Edits to a nanobody against a Helicobacter pylori restriction endonuclease

The starting design is a 126-residue nanobody that lies across strands and loops of its target, the ulcer-associated gene restriction endonuclease of Helicobacter pylori (possibly a single domain of it). Every structure and outcome here is computed, and none is measured.

Target: MRLVVWRWVYHNLYFRRFIMAVVIKVVNGKIQEYENGIHKRTYGSNIVAADTDGHIVAAVTAKGRIEEYENGIHKRTYGSNIVAADTDGHIVAAVTAKGRIEEYENGIHKRTYGSNAVNVQVSGGVVAVTTSKGKVEEYKNGIHKRTY

Starting nanobody: QVQLQESGGGLVQAGGSLRLSCAASERLDLGYVVGWFRQGPGKEREFAAAILLALNPTYYADSVKGRFTISRDNDKNTVYLQMNSLKPDDTAVYYCAANEYSKGFNPLRPEDYAYWGQGTQVTVSS

The predicted pose of the binder on its target:
């Protein structure tokens, strides 16, 4: 019960700025994109995770690469050893299998930071890193801001 | 619905080893995380180890790091927890759990897992 409510609330809060339209989910290695509850397109291959800011989709492949899509169209592939990623539409922050954060803009690596990272969320240029120590570390432009 | 079944628990003397298995009722795709949690007498359920099926990164609680190893076999339906150098404090019911690896998911939080096994008892005698 609690996990279902948290996932619903989180999903809705993330999409408030973009709510009018876009929800994605990963099914059988592909991205299914919906606008206002209506299936619009299916794309990608070997996808294990994906997230969106409502326009850009940052997807992670089973081979540890990031694939960026816009309107279902592949724009670029980059990164290596990636297990999770998120985007705010300006940056993409990714978690590597070794627990580091790699930050990209338009597919260009900008910085590497963090340790023990297991997941990541990005909003407004703030990168929130979930660590294997059970804490959240916030960074902006690669600079640690707080831990909680 | 994914169903998980643990096995391999039992009674063992301190310093011994056990290997737990978590069998899934169907093949989990590579976007899943499988975790092991444990609940000792009078304690809350706590994280022990997890593995993301894509690229197999692993995560361990500090209390078990270096002694426990999480792995999976090539058929991808079974995840293992190899427990070495067991201590009486490791006595607990061990639970297998699984979930899709999504935005905001924390592999260390039991609340983030949707699928749970029934548990297997591990008892470590002094």
């Amino acid at each position: 019960m609690r996990l279902v409510v948290w996932r619903w609330v989180y999903h809705n809060l993330y999409f408030r700025r973009f709510i009018m339209a876009v929800v994605i989910k990963v099914v059988n290695g592909k991205i299914q994109e919906y606008e206002n509850g209506i299936h619009k397109r299916t794309y990608g291959s070997n996808i294990v995770a994906a997230d969106t800011d409502g326009h850009i989709v940052a997807a992670v492949t089973a081979k540890g690469r990031i694939e960026e899509y816009e309107n279902g169209i592949h724009k670029r592939t980059y990164g290596s050893n990636i297990v999770a990623a998120d985007t705010d539409g300006h940056i993409v922050a990714a978690v590597t299998a070794k627990g580091r954060i790699e930050e990209y803009e338009n597919g260009i690596h900008k910085r590497t930071y963090g340790s023990n990272a297991v997941n990541v969320q990005v909003s407004g240029g703030v990168v929130a890193v979930t660590t294997s120590k059970g804490k959240v570390e916030e960074y902006k432009n690669g600079i640690h801001k707080r831990t909680y | 619905q994914v169903q998980l079944q643990e096995s391999g628990g039992g009674l063992v003397q301190a310093g011994g080893s056990l290997r737990l298995s978590c069998a899934a009722s169907e093949r989990l795709d590579l976007g899943y995380v499988v975790g092991w949690f444990r609940q000792g007498p009078g304690k809350e359920r706590e994280f022990a180890a997890a593995i993301l099926l894509a690229l197999n990164p692993t995560y361990y609680a500090d209390s078990v790091k270096g002694r426990f190893t999480i792995s999976r076999d090539n058929d991808k339906n079974t995840v293992y927890l190899q427990m070495n150098s067991l201590k009486p404090d490791d006595t607990a019911v061990y639970y297998c759990a699984a979930n899709e690896y999504s935005k905001g998911f924390n592999p260390l939080r039991p609340e983030d897992y949707a699928y749970w096994g029934q548990g297997t008892q591990v008892t470590v005698s002094s």

Numbering is sequential along each chain, and residues belong to the binder unless assigned to the target. CDR2 covers target V48, V83, A97 and V118, largely with nonpolar side chains. CDR3 hydrogen-bonds to target N119 and reaches target D86 with K103, while framework D62 pairs with target K133. This design is the first running best.

The first mutant, D112->Q, neutralizes a CDR3 residue with no stable target contact. It is predicted to be about as effective a binder as the running best. Q112 also stays clear of the target, which probably explains the indifference. Y59 gains a contact with target S132, but the edit is not kept.

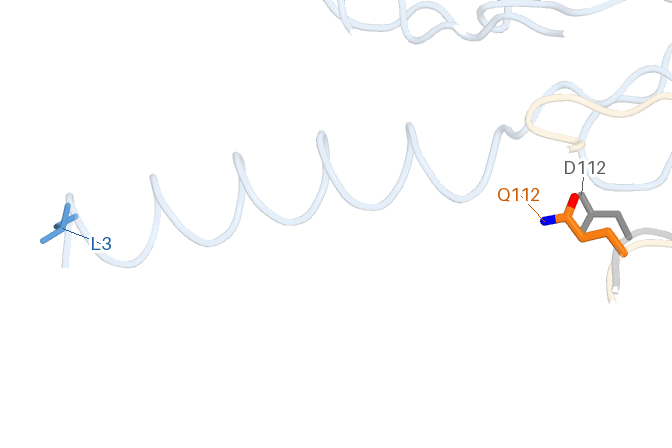
D112->Q near target L3, with the old side chain gray, the new one orange and target residues blue. These views use one predicted model apiece and draw its polar contacts as dashes; some don't hold up in repeat predictions, and the text doesn't count them.

The next mutant combines L55->S, G104->N and F105->I. L55 packs against target K63, G64, N81 and V83, G104 grazes target N119 and Q121, and the F105 backbone hydrogen-bonds to target N119. With these edits, the binder is expected to bind far more loosely. No reliable complex emerges. Losing leucine's nonpolar surface is a plausible cause, though the edits cannot be separated.

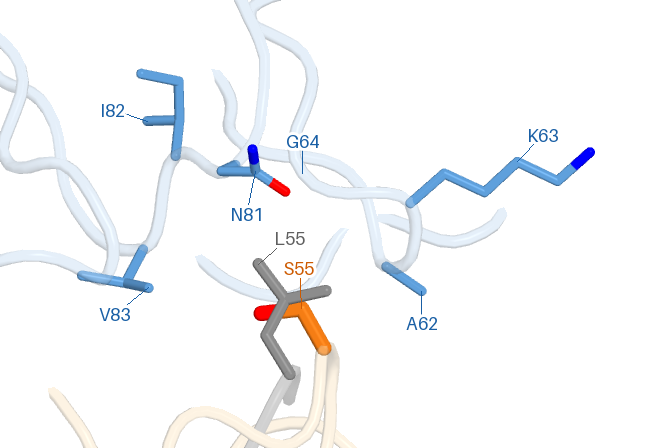
L55->S with target A62, K63, G64, N81, I82 and V83.

N99->V, G104->Y and D112->T change the glycine near target N119 and Q121 and two residues without lasting contacts. The combination is likely a setback. Y104 only brushes the same target pair. L30 meets target A62, and Y101 and K103 gain hydrogen bonds to target N119, but K103 loses target Q121 and its salt bridge to target D86. That loss may outweigh the gains.

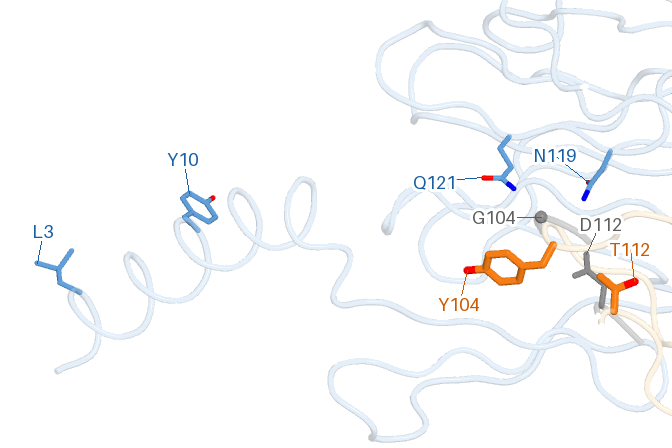
G104->Y and D112->T with target L3, Y10, N119 and Q121.

L52->E, P107->Y and A114->W replace a leucine on target V83, a proline on target V118 and an alanine off the interface. Predicted affinity is much lower, and the binder cannot be placed reliably. A carboxylate may suit the valine poorly, or losing proline may loosen CDR3.

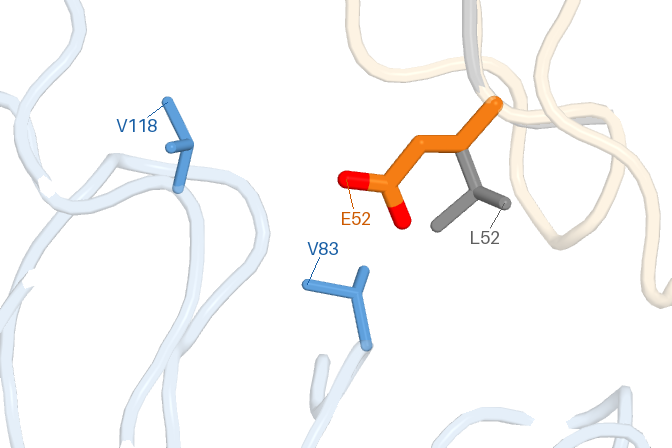
L52->E, laid onto the earlier design's pose, with target V83 and V118.

In G31->A, L52->R and E100->Q, the glycine skims target V48, the leucine rests on target V83 and the glutamate has no regular partner. This mutant is predicted to bind more tightly and becomes the running best. A31 packs against target V48, and Q100 lightly touches target V26. R52 retains the packing on target V83 and hydrogen-bonds to its backbone. Arginine's long stem and polar tip plausibly suit a strand offering both kinds of contact, although no edit is isolated.

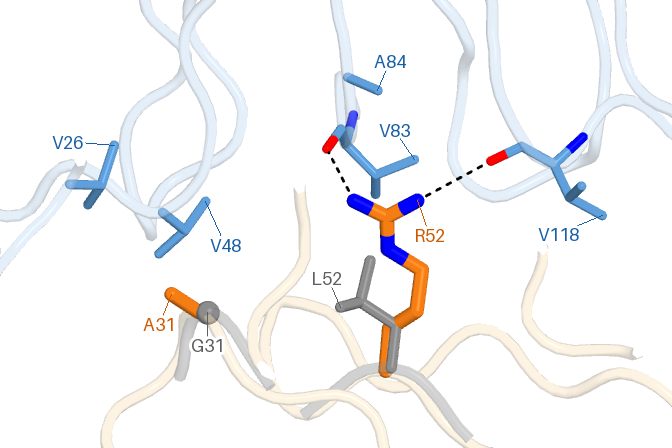
L52->R and G31->A with target V26, V48, V83, A84 and V118.

G104->D adds an acid where glycine grazes target N119 and Q121. The mutant is a predicted equal of the running best and is not kept. D104 hydrogen-bonds to target Q121, while K103 shifts its salt bridge from target D86 to target D51 and gains a backbone bond to target N119. Y101 loses its bond to the target V118 backbone, so gains and losses seem to cancel.

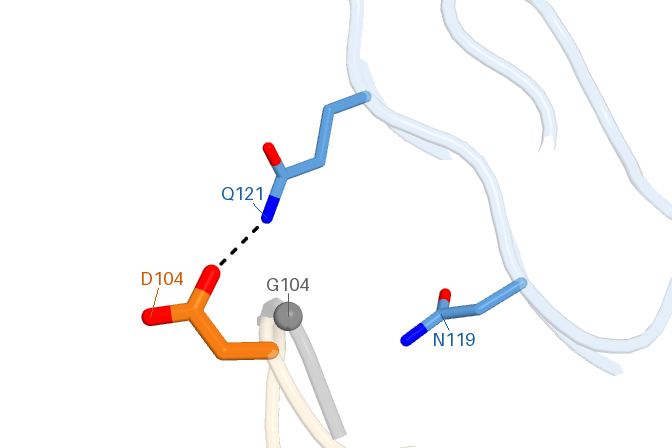
G104->D with target N119 and Q121.

A31->I enlarges the CDR1 side chain resting on target V48. Once it is adopted, the binder is expected to bind more loosely. I31 packs against both target V26 and V48, so the contacts do not explain the decline. A bulky, branched residue may strain the loop.

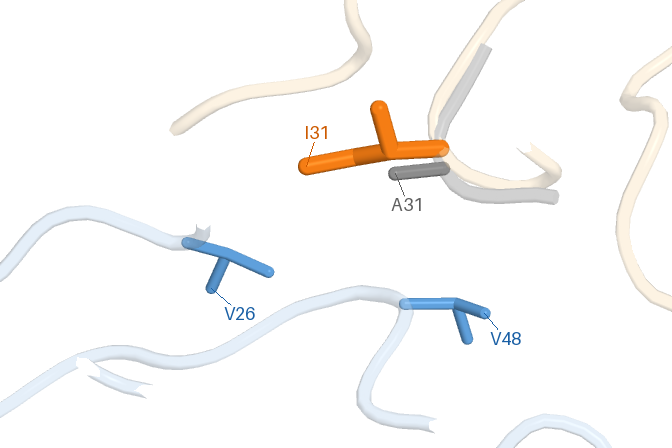
A31->I with target V26 and V48.

L30->V, R52->S and F105->Y alter a light contact with target A62 and V48, the arginine on target V83, and a residue whose backbone binds target N119. Together they are likely a severe setback, and no dependable pose results. Serine is probably too short to reproduce arginine's contacts, though the other edits may contribute.

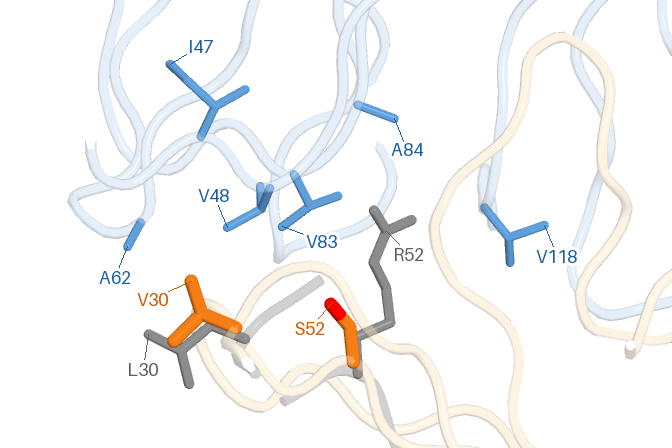
R52->S and L30->V with target I47, V48, A62, V83, A84 and V118.

L30->I changes only the branching of the residue skimming target V48 and A62. With it in the sequence, predicted affinity is lower. I30 packs more fully against both, but Y101 loses its hydrogen bond to the target V118 backbone. Branching next to the backbone may disturb the neighboring CDR3.

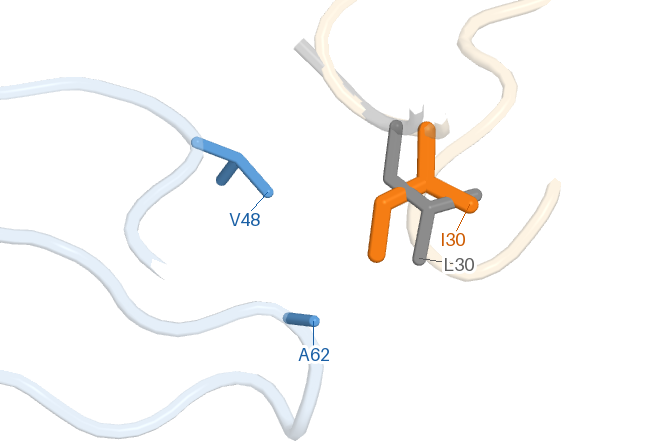
L30->I with target V48 and A62.

R52->F, Y101->S and A114->D come next. R52 grips target V83, and A114 makes no stable contact. Y101 packs against target A49, A84 and N119 and hydrogen-bonds to target V118 and N119. The mutant is predicted to bind far more loosely. F52 merely grazes target V118, S101 only brushes target V48 and A49, and D114 stays unengaged. P57 leaves target A97. A new bond from Q100 to the target V26 backbone apparently cannot offset the loss of two central anchors.

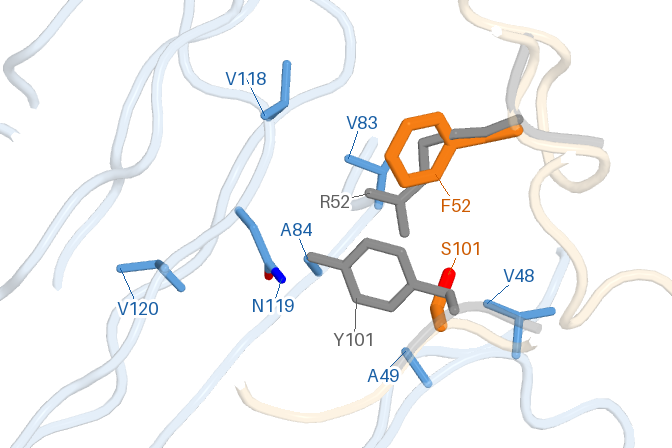
Y101->S and R52->F with target V48, A49, V83, A84, V118, N119 and V120.

Q100->F, Y101->N and L108->D replace a slight contact with target V26, the same tyrosine, and a leucine on target S132. This is a weaker predicted binder than the running best. D108 still meets target S132, but F100 finds no partner, and N101 only skims target A49, V83, A84 and N119. At target V83, R52 loses its hydrogen bond and L55 its packing, suggesting that the ring at 101 helps seat CDR2.

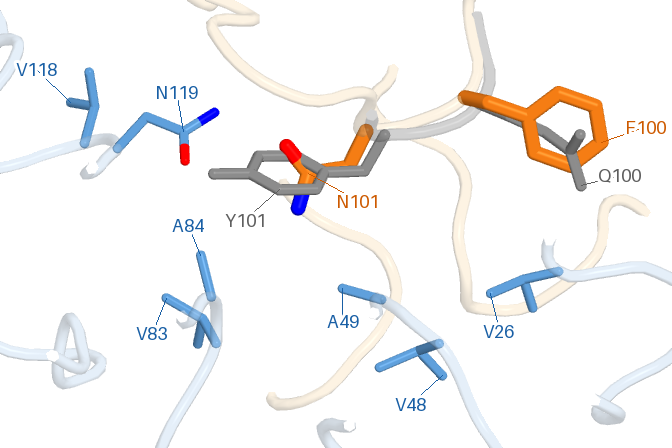
Y101->N and Q100->F with target V26, V48, A49, V83, A84, V118 and N119.

L55->Y, K103->L and L108->S change the leucines on target N81 and V83 and on target S132, plus the lysine that touches target D51 and pairs with target D86. Binding is expected to be much looser, and no credible complex forms. Leucine cannot complement these acids, and tyrosine may be too large at 55.

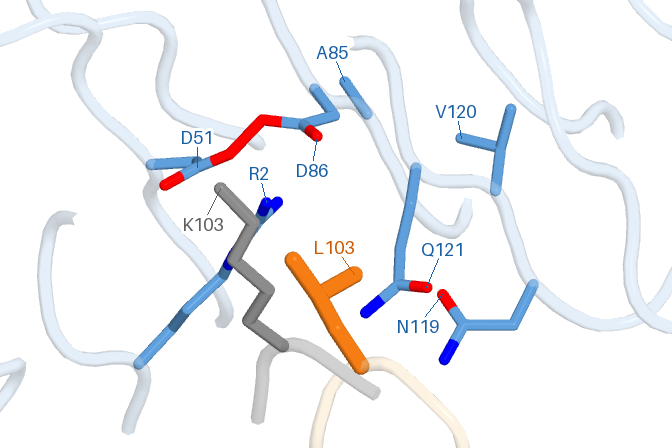
K103->L with target R2, D51, A85, D86, N119, V120 and Q121.

In L30->D, N99->S and G104->Y, the leucine grazes target V48 and A62, the asparagine is unengaged, and the glycine skims target N119 and Q121. The combination is likely an improvement and becomes the running best. D30 packs against target A62 and Y104 against target Q121, while S99 stays clear. The K103 backbone gains hydrogen bonds to target N119 and Q121, which may secure CDR3. Y104 also appeared in an earlier, weaker mutant, so any benefit from it seems to depend on context.

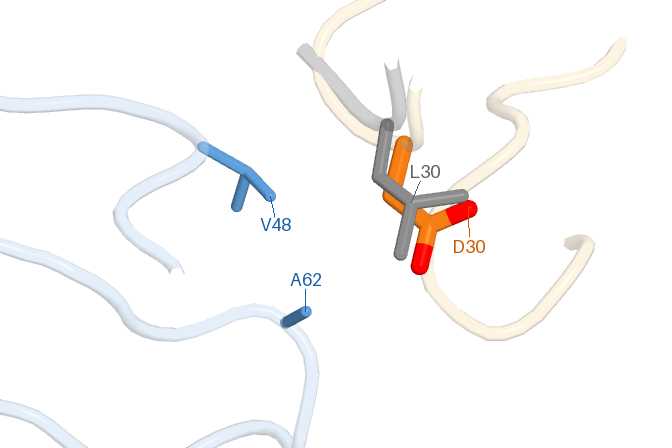
L30->D with target V48 and A62.

Y59->A removes a CDR2 ring lying on target V118 and S132. Predicted affinity is lower. A59 scarcely reaches either residue, and L55 loses target A97. The ring probably both covers this surface and steadies the loop.

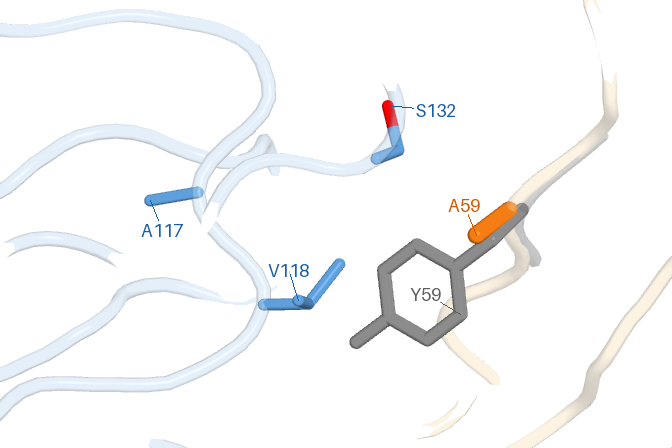
Y59->A with target A117, V118 and S132.

L55->N, Q100->N and K103->G are tested together. L55 covers target N81, V83 and A97, and Q100 grazes target V26. K103 touches target D51, pairs with target D86 and hydrogen-bonds to target T52, N119 and Q121. The mutant is predicted to bind far more loosely, with no trustworthy pose. Losing both nonpolar packing and a charge pair is the likely reason.

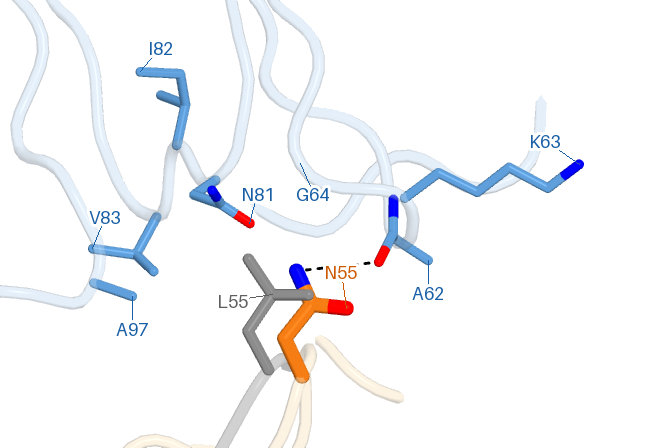
L55->N with target A62, K63, G64, N81, I82, V83 and A97.

Y101->F removes the hydroxyl from a ring that now packs against target A84 and N119 without hydrogen-bonding. The mutant is a stronger predicted binder and is kept. F101 preserves these contacts and adds target A49. A fully nonpolar ring probably fits the alanines better and avoids burying an unpaired hydroxyl.

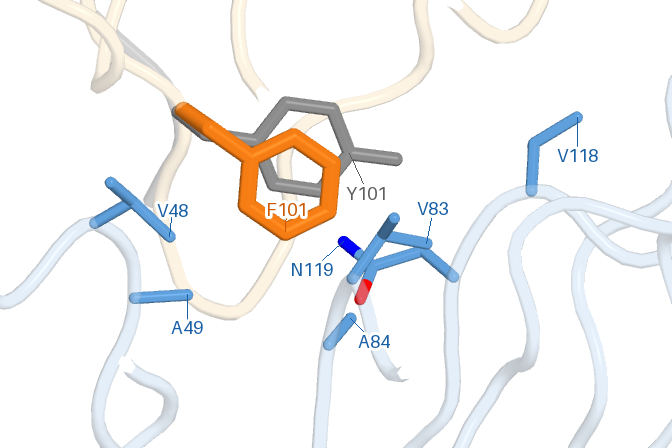
Y101->F with target V48, A49, V83, A84, V118 and N119.

This mutant is the best overall and is predicted to bind far better than the start, with a confidently modelled interface. It carries L30->D, G31->A, L52->R, N99->S, E100->Q, Y101->F and G104->Y.

Final nanobody: QVQLQESGGGLVQAGGSLRLSCAASERLDDAYVVGWFRQGPGKEREFAAAIRLALNPTYYADSVKGRFTISRDNDKNTVYLQMNSLKPDDTAVYYCAASQFSKYFNPLRPEDYAYWGQGTQVTVSS

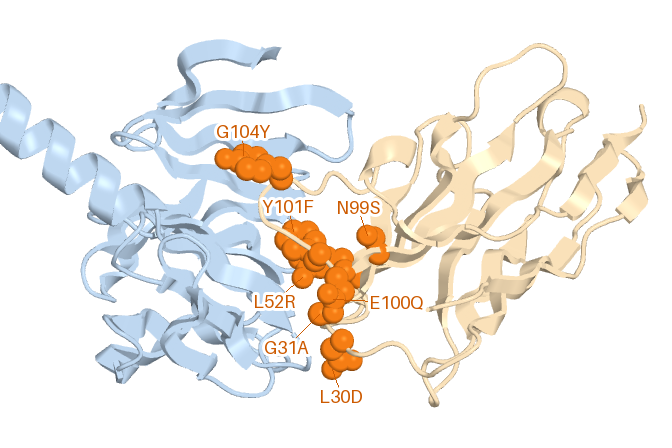
The final complex, with the target pale blue, the binder pale orange and side chains that differ from the start as orange spheres.

The predictions favor aromatic cover at two sites: phenylalanine at 101 over target A49, A84 and N119, and tyrosine at 59 over target V118 and S132. Alanine at 31 suits target V48. Evidence from combined edits also favors arginine at 52 and leucine at 55 on target V83, and lysine at 103 beside target D51 and D86, pairing with target D51 in the final design. Backbone hydrogen bonds from S102, K103 and F105 to target N119 hold CDR3 in the model, while D30 and Y104 are favored only as part of a set. The predictions argue against isoleucine at 30 or 31, alanine at 59 and, less directly, small polar residues at 52, 55 or 101 and loss of the charge at 103. Extra contacts alone do not ensure better predicted binding.